Refining a minibinder against an acetyltransferase

The target was an acetyltransferase, or possibly one domain of it: MMDNMLYIVPYTAEHGRFILSCQMNHKLMDKDAQFDGDAMNLVQEHLAFTGLVNNKPIFAAGMKMIWGQVAEGWVIATQDVWQHPIAVAKAIKKDFARVARKYNIKRVQTAVRSDFDKGIRFAKWLGLENEGLMKHYGFDGSDQYRYARIF

The starting design was a 75-residue minibinder: NKKLQKRADKVKKNFKEIWKEEKEVAEELDKEDDDDDDDDDDDGISAAFVLYMILVLGEQFLQLLLASIEAKMRQ

In silico complex, binder last:
């Protein structure tokens, strides 16, 4: 029963365009061709990977280099990730570690809204550690915790 | 630059709606898991868990994109 399994492949821009055009709420974001172009230019393809099910992209994830050996982790996804929650979560954890090691990334970080307990649980599961509160960090003024993993 | 500001505002608005909707869905999925007192997987990976992942790392993608757009507005 390999037909419904999740396969991880190198990211391509076509994967990104497909995912951003899909219903995982990106439909509200993708009606502006310049927005899609800016989103595509954000992605560093060699630091990204795509999850496929039945030859269809359901997520892409990767890292954006900030400076030196420091990167921020990101994901874009379609609603199909609901159908494969264990495989998706495990693949992202495994492949973030793979990319960090392959490209000599020493620090991978993200931010989690300080009042989002379930997101904090996810960040800890991913192997990230809380490094402190960043007041007024979010674009909406939200306080967020800095979470990071050192490789 | 009015074009870039309009794009940034649209992205912010759309994300607020997405965040609210996805968080509500994830919380409803969690309630279904919590209603069974002996069949839970002790914080294992569920559909809700993957949505929490998307909310965290998807917000990061959006914040990186907004930062890029705002940097262009200063040029």
């Amino acid at each position: 029963m390999m037909d419904n399994m999740l396969y991880i492949v190198p990211y391509t821009a076509e994967h990104g365009r497909f995912i951003l055009s899909c219903q995982m709420n990106h439909k509200l974001m993708d009606k502006d061709a310049q927005f899609d172009g800016d989103a595509m230019n954000l992605v560093q393809e060699h630091l990204a990977f795509t999850g496929l099910v039945n030859n269809k992209p359901i997520f892409a994830a990767g890292m954006k280099m900030i400076w030196g050996q420091v990167a921020e982790g990101w994901v874009i996804a379609t609603q199909d990730v609901w159908q494969h929650p264990i495989a998706v979560a495990k693949a992202i954890k495994k492949d973030f570690a793979r990319v960090a090691r392959k490209y000599n990334i020493k620090r991978v970080q993200t931010a989690v809204r300080s009042d989002f307990d379930k997101g904090i649980r996810f960040a800890k599961w991913l192997g990230l550690e809380n490094e402190g509160l960043m007041k007024h960090y979010g674009f909406d003024g939200s306080d967020q915790y800095r979470y990071a993993r050192i490789f | 630059n009015k074009k870039l500001q309009k794009r940034a505002d649209k992205v912010k608005k759309n994300f607020k709606e997405i965040w609210k909707e996805e968080k509500e869905v994830a919380e409803e999925l969690d309630k279904e898991d919590d209603d069974d007192d002996d069949d839970d997987d002790d914080d294992g990976i569920s559909a809700a868990f993957v949505l929490y992942m998307i909310l965290v790392l998807g917000e990061q993608f959006l914040q990186l994109l907004l930062a890029s757009i705002e940097a262009k507005m200063r040029q």

All structures and binding effects here came from computation, not measurement.

The binder had two helices joined by a loop. The first helix lay along target Leu28, Phe35, Phe116 and Phe139, while binder Ile45 in the loop rested near target Ile86 and Trp125. The second helix set largely nonpolar side chains against target Leu42, Trp74, Trp82 and Phe122, and its Leu57 shared a backbone hydrogen bond with target Val75.

Each variant was built on the best design so far, called the parent, and compared with it. Swapped residues always belong to the binder, and the partners they touch belong to the target.

Variant 1. In p.Val11Tyr + p.Met53Val + p.Glu59Tyr, the old valine had touched target Phe35, the methionine Ile92 and Phe122, and the glutamate Gln144 and, through a salt bridge, Arg113. The predicted effect was a probable impairment. Tyr59 hydrogen-bonded to target Asp140, Ser142 and Gln144, and Val53 lost Ile92. The new bonds may not have repaid the missing salt bridge and altered packing.

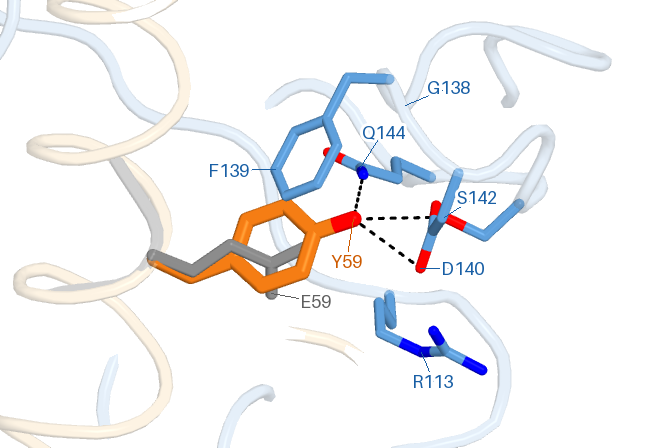
The swap p.Glu59Tyr near target Arg113, Asp140 and Gln144, with the old side chain gray, the new one orange and target residues blue. Throughout, dashed lines are the polar contacts of just the one model drawn; the text counts only contacts that most of the models share.

Variant 2. Before p.Phe49Ser + p.Met53Phe + p.Leu64Ser, Phe49 and Met53 had flanked target Phe122, and Leu64 had sat among Leu42, Lys64, Glu72 and Trp74. The set was predicted to reduce affinity sharply. Phe53 added target Val75 and Leu126, but both serines only grazed the surface. Small polar side chains probably left these patches underfilled.

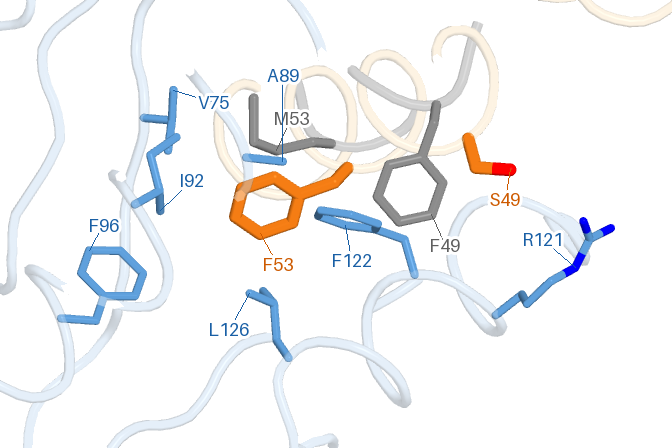
The swaps p.Met53Phe and p.Phe49Ser near target Ile92, Arg121 and Phe122.

Variant 3. The set p.Ile18Trp + p.Leu57Ser + p.Glu59Asp replaced an isoleucine on target Leu28, a leucine against Trp74, Val75, Phe96 and Phe122, and the glutamate paired with Arg113. Modelled binding worsened greatly. No reliable placement emerged, so contacts could not explain the loss.

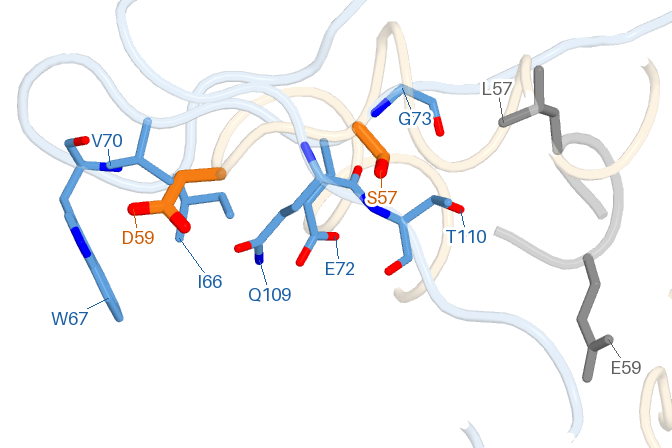
The swaps p.Leu57Ser and p.Glu59Asp, overlaid on the parent's pose, near target Glu72, Gly73 and Thr110.

Variant 4. The pair p.Arg7Gln + p.Met53Phe changed an arginine salt-bridged to target Asp38 and the methionine on Ile92 and Phe122. Computed binding came out weaker than the parent's. Gln7 lay on target Phe35, and Phe53 added Val75 and Val88. Either the lost charge pair or the stiffer ring could have been responsible.

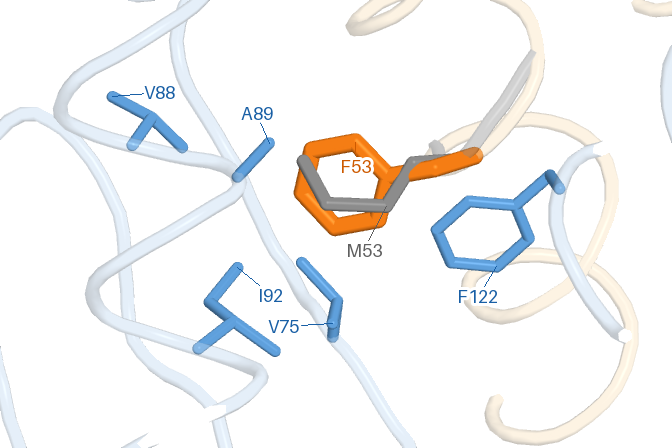
The swap p.Met53Phe among target Val75, Val88, Ile92 and Phe122.

Variant 5. Before p.Lys10Arg + p.Gly58Gln, the lysine had only brushed target Leu28, and the glycine Val75. The prediction was a probable improvement, and this variant became the parent. Arg10 formed salt bridges with target Asp30 and Asp32, while Gln58 reached Leu28. Both swaps plausibly put underused positions to work, though their shares could not be separated.

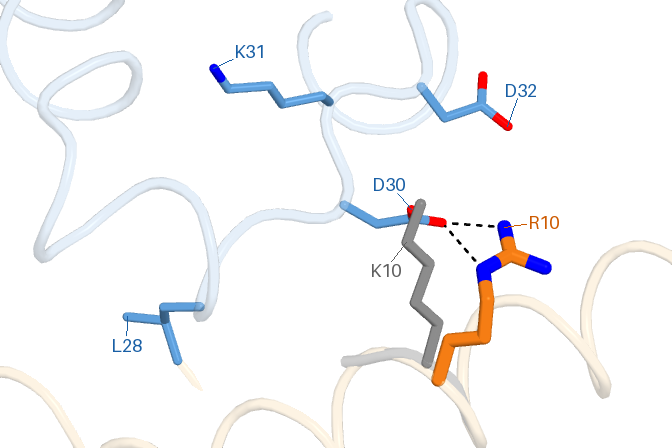
The swap p.Lys10Arg beside target Leu28, Asp30 and Asp32.

Variant 6. In p.Phe15Met + p.Trp19Asp + p.Ile45Leu, the phenylalanine had touched target Leu28 and Phe139, the tryptophan Arg113 and Phe116, and the isoleucine a patch around Ile86 and Trp125. The set was predicted to enhance affinity and was carried forward. Met15 kept target Phe139, Leu45 kept Ile86 and Trp125, and Asp19 formed a salt bridge with Arg113. That pairing may have outweighed repulsion from nearby target Asp140, but no swap was tested alone.

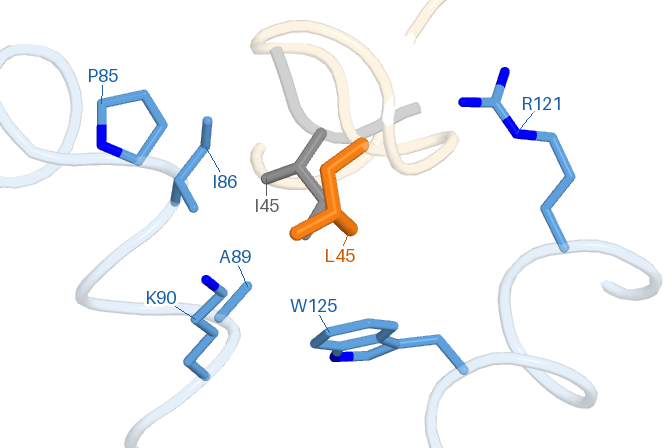
The swap p.Ile45Leu near target Ile86, Ala89 and Trp125.

Variant 7. The pair p.Glu21Lys + p.Gln60Ala replaced a glutamate with no lasting partner and a glutamine hydrogen-bonded to target Glu72 and Thr110. Predicted binding held, and the parent stayed. Lys21 remained unengaged, and Ala60 only skimmed the site. The glutamine's bonds may have been worth little more than those it could make with water.

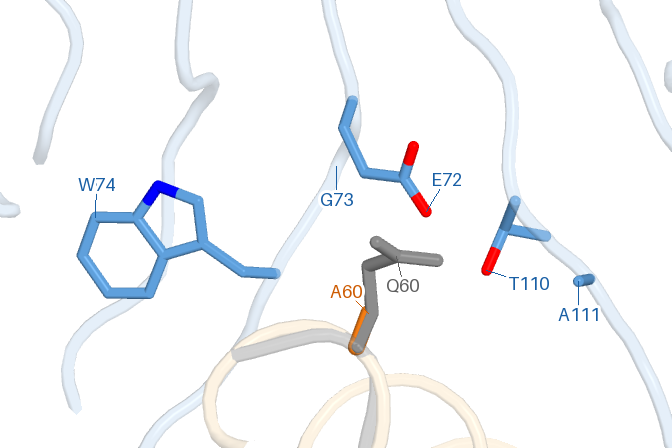
The swap p.Gln60Ala near target Glu72, Trp74 and Thr110.

Variant 8. Before p.Gln60Met + p.Gln63His + p.Leu64Met, Gln60 had bonded to target Glu72 and Thr110, Gln63 had grazed Phe139, and Leu64 had nestled by Leu42 and Trp74. Computed binding came out far weaker than the parent's. The complex was too uncertain to supply a structural reason.

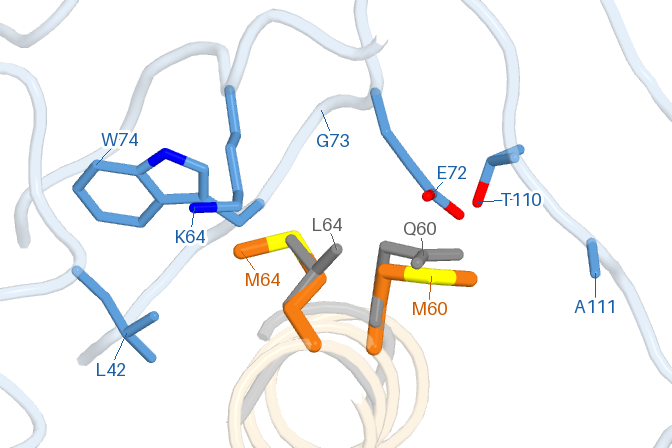
The swaps p.Leu64Met and p.Gln60Met near target Leu42, Glu72 and Trp74.

Variant 9. In p.Leu45Met + p.Ser46Trp + p.Leu51Phe, Leu45 had rested on target Ile86 and Trp125, Ser46 had brushed Arg121, and Leu51 had met Trp82. The forecast was a probable impairment, and a large one. Phe51 kept target Trp82, but Trp46 took over the loop's patch while Met45 came away. Binder Gly44 also lost its backbone hydrogen bond to target Arg121, suggesting a costly loop rearrangement.

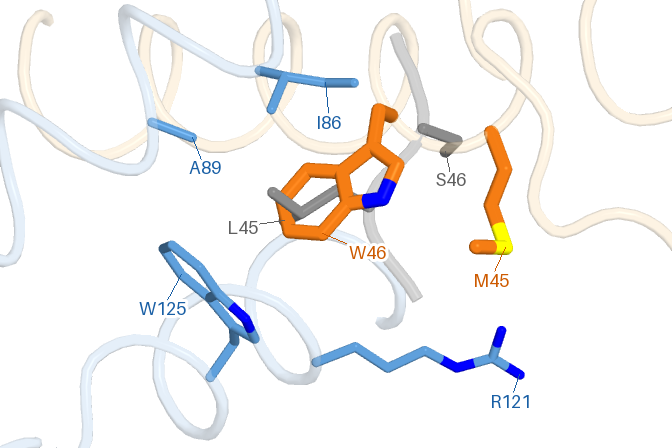
The swaps p.Ser46Trp and p.Leu45Met near target Ile86, Arg121 and Trp125.

Variant 10. The set p.Asp30Tyr + p.Ala47Phe + p.Phe61Trp changed an aspartate salt-bridged to target Lys118, an alanine just reaching Pro85, and a phenylalanine on Leu42, Trp74 and Ile76. It was predicted to reduce affinity greatly. All the new rings found packing partners, but the salt bridge vanished, as did binder Gly44's bond to target Arg121. The added bulk may have shifted the binder.

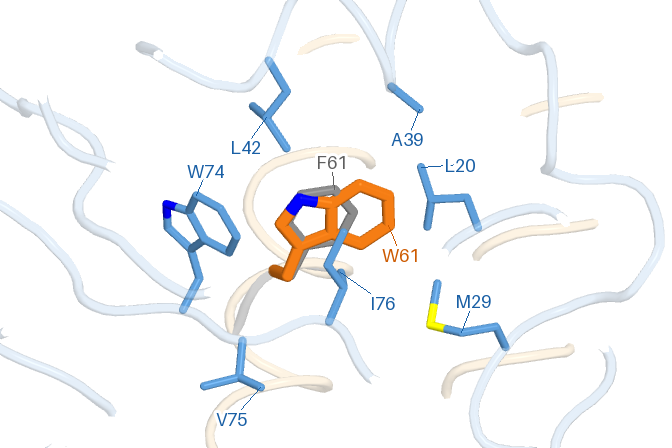
The swap p.Phe61Trp among target Leu20, Leu42, Trp74 and Ile76.

Variant 11. Before p.Arg10Lys + p.Leu57Phe + p.Phe61Tyr, the arginine had bonded to target Leu28's backbone, and the other two had flanked Trp74. Modelled binding held, leaving the parent in place. Lys10 paired with target Asp30, Phe57 extended to Gly73, Thr110, Phe122 and Leu126, and Tyr61 added Leu20. The site seemed to accommodate these rings without rewarding them.

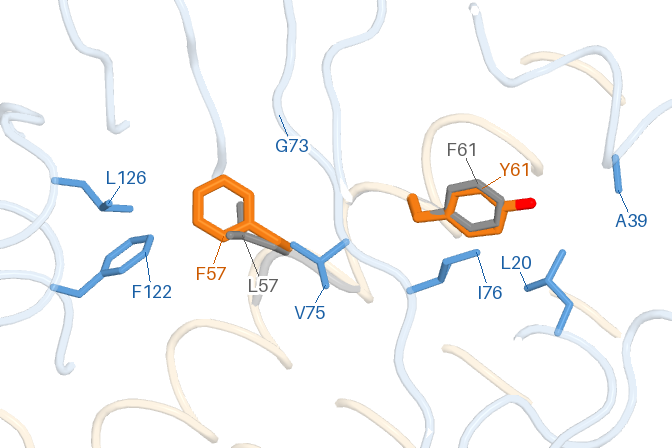
The swaps p.Leu57Phe and p.Phe61Tyr near target Leu20, Val75 and Phe122.

Variant 12. In p.Glu22Phe + p.Phe49Leu + p.Gln58Trp, Glu22 had touched target Phe116, Phe49 had covered Arg121, Phe122 and Trp125, and Gln58 had met Met24 and Ile76 while bonding to Ala77's backbone. Predicted binding came out weaker than the parent's. Phe22 kept target Phe116, but Leu49 lost Trp125 and Trp58 retained only Ile76. Reduced aromatic packing and the missing hydrogen bond were both plausible causes.

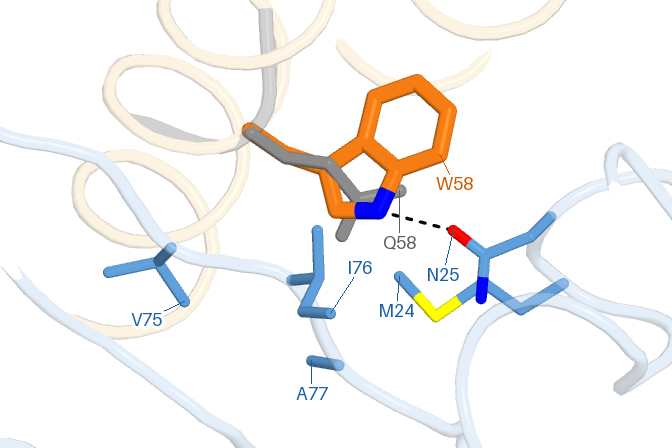
The swap p.Gln58Trp near target Met24, Ile76 and Ala77.

Variant 13. The set p.Arg7Asn + p.Asn14His + p.Tyr52Lys replaced an arginine now only grazing target Asp38, an asparagine on Leu28, and a tyrosine bonded to Lys118's backbone. The computed result was a probable impairment. Asn7 bonded to target Asp32, His14 added Lys27, and Lys52 lay against Phe116 and Phe122 without the backbone bond. A charge between those rings may have been unfavorable.

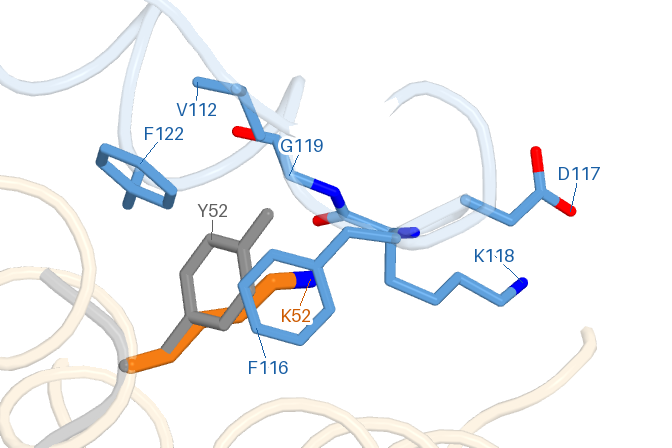
The swap p.Tyr52Lys near target Phe116, Lys118 and Phe122.

Variant 14. Before p.Arg7Gln + p.Asp19Glu + p.Gln58Glu, Arg7 had brushed target Asp38, Asp19 had paired with Arg113, and Gln58 had bonded to Ala77. The set was predicted to preserve affinity, and the parent stayed. Gln7 met target Phe35, while Glu19 kept the salt bridge and Glu58 the hydrogen bond, which probably explained the small effect.

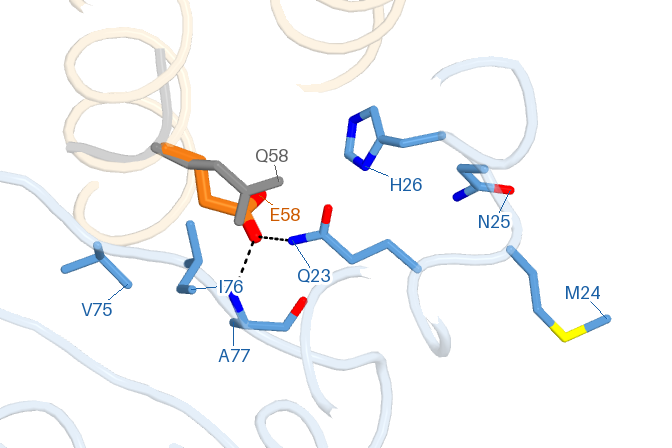
The swap p.Gln58Glu near target Met24, Val75 and Ala77.

Variant 15. The pair p.Leu29Ile + p.Tyr52Phe changed two residues lying on target Lys118, the tyrosine also bonding to its backbone. Computed binding held, and neither swap was adopted. Both new residues kept target Lys118, and Phe52 added Phe116. The ring apparently sufficed without its hydroxyl.

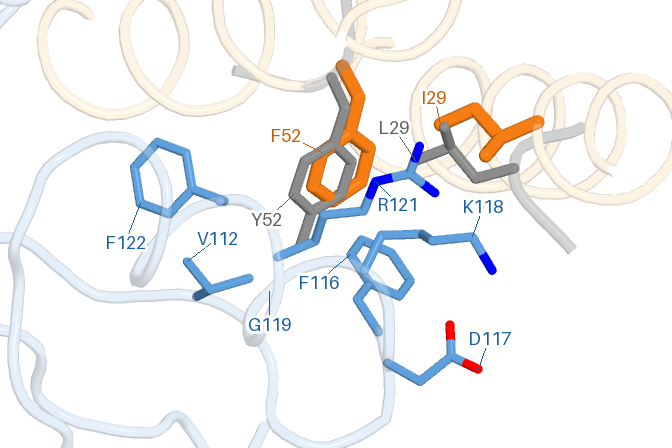
The swaps p.Tyr52Phe and p.Leu29Ile near target Phe116 and Lys118.

Variant 16. In p.Glu21Lys + p.Leu57Phe, the glutamate had lacked a regular partner and the leucine had touched target Trp74, Val75 and Phe96. Modelled binding came out about equal to that of the parent, which was retained. Lys21 grazed target Asn25, and Phe57 spread further while keeping its backbone bond. Losses elsewhere, including binder Gln58's bond to target Ala77, may have offset the extra packing.

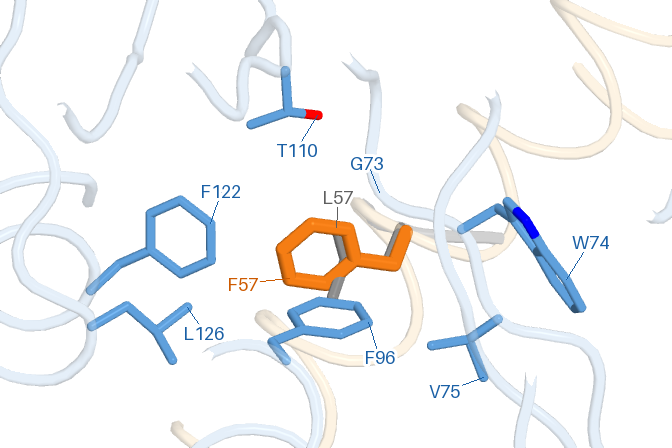
The swap p.Leu57Phe among target Trp74, Val75, Phe96 and Phe122.

Variant 17. The pair p.Arg10Glu + p.Leu64Arg replaced the arginine on target Leu28 and the leucine among Leu42, Lys64, Glu72 and Trp74. The prediction was a probable impairment, by a wide margin. Glu10 scarcely reached target Leu28, and Arg64 bonded to Leu42's backbone but lost Lys64 and Trp74. An acid near target Asp30 and a charge in the leucine's niche could each have hurt.

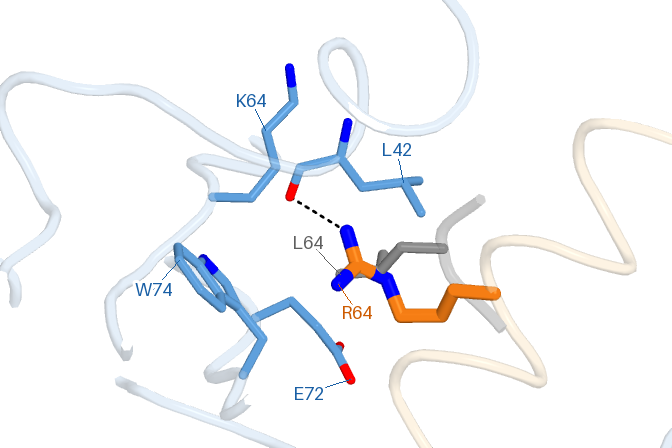
The swap p.Leu64Arg among target Leu42, Lys64, Glu72 and Trp74.

Variant 18. Before p.Arg10Asp + p.Val11Ala + p.Leu64Phe, Arg10 had bonded to target Leu28, Val11 had skimmed it, and Leu64 had sat by Leu42 and Trp74. The set was predicted to reduce affinity severely. Phe64 kept the leucine's partners, whereas Asp10 and Ala11 made no lasting contact. This pointed toward the first helix, though a poorly fitting ring could not be excluded.

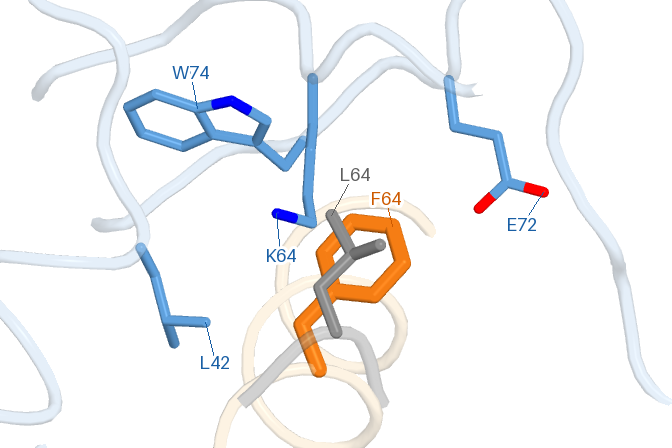
The swap p.Leu64Phe among target Leu42, Lys64, Glu72 and Trp74.

Variant 19. In p.Lys23Arg + p.Leu45Phe + p.Leu62Lys, Lys23 had lain on target Phe116, Leu45 on Ile86 and Trp125, and Leu62 lightly on Leu28. Modelled binding worsened greatly. Phe45 and Lys62 gained packing, but Arg23 left target Phe116 and approached Arg113, against which binder Asp19 no longer packed. Repulsion between the arginines may have contributed, as may bulk in the loop.

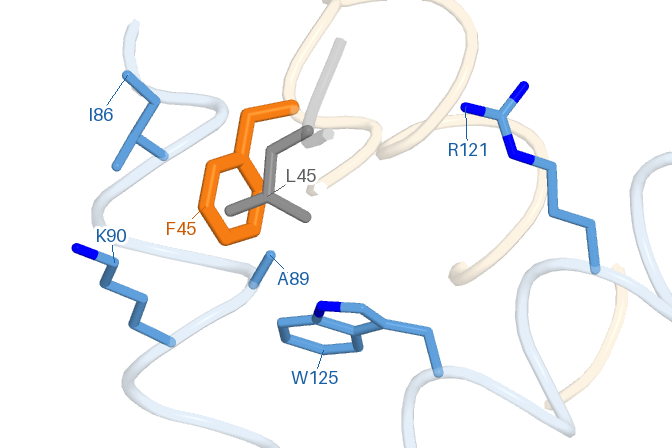
The swap p.Leu45Phe near target Ile86, Ala89, Lys90 and Trp125.

The best design overall was variant 6, carrying p.Lys10Arg + p.Phe15Met + p.Trp19Asp + p.Ile45Leu + p.Gly58Gln. It was predicted to bind far better than the start, with a confidently modelled interface.

Its sequence was: NKKLQKRADRVKKNMKEIDKEEKEVAEELDKEDDDDDDDDDDDGLSAAFVLYMILVLQEQFLQLLLASIEAKMRQ

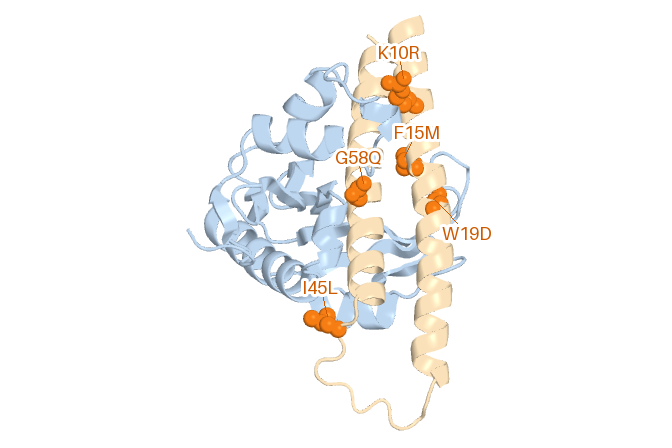
The final complex, with the target pale blue, the binder pale orange and side chains differing from the start as orange spheres.

Because swaps always came in groups, the preferences of single positions remained inferences. The predictions favored a nonpolar face on the second helix, with binder Phe49 and Met53 against target Phe122, and binder Leu57, Phe61 and Leu64 around target Trp74. Every variant that altered binder position 49, 53 or 64 fared worse, whereas phenylalanine at 52 or 57 and tyrosine at 61 were tolerated. In the loop, they favored Leu45 on target Ile86 and Trp125, with binder Gly44 bonded to target Arg121.

Around that core, the predictions favored arginine or lysine at binder position 10 near target Leu28 and Asp30, methionine at 15 on target Phe139, an acid at 19 facing target Arg113, and glutamine or glutamate at 58 to reach target Ala77's backbone. They argued against serine in the core, an acid at binder position 10, positive charge at 52 or 64 or close to target Arg113, and large rings in the loop. Extra packing alone did not reliably raise predicted affinity.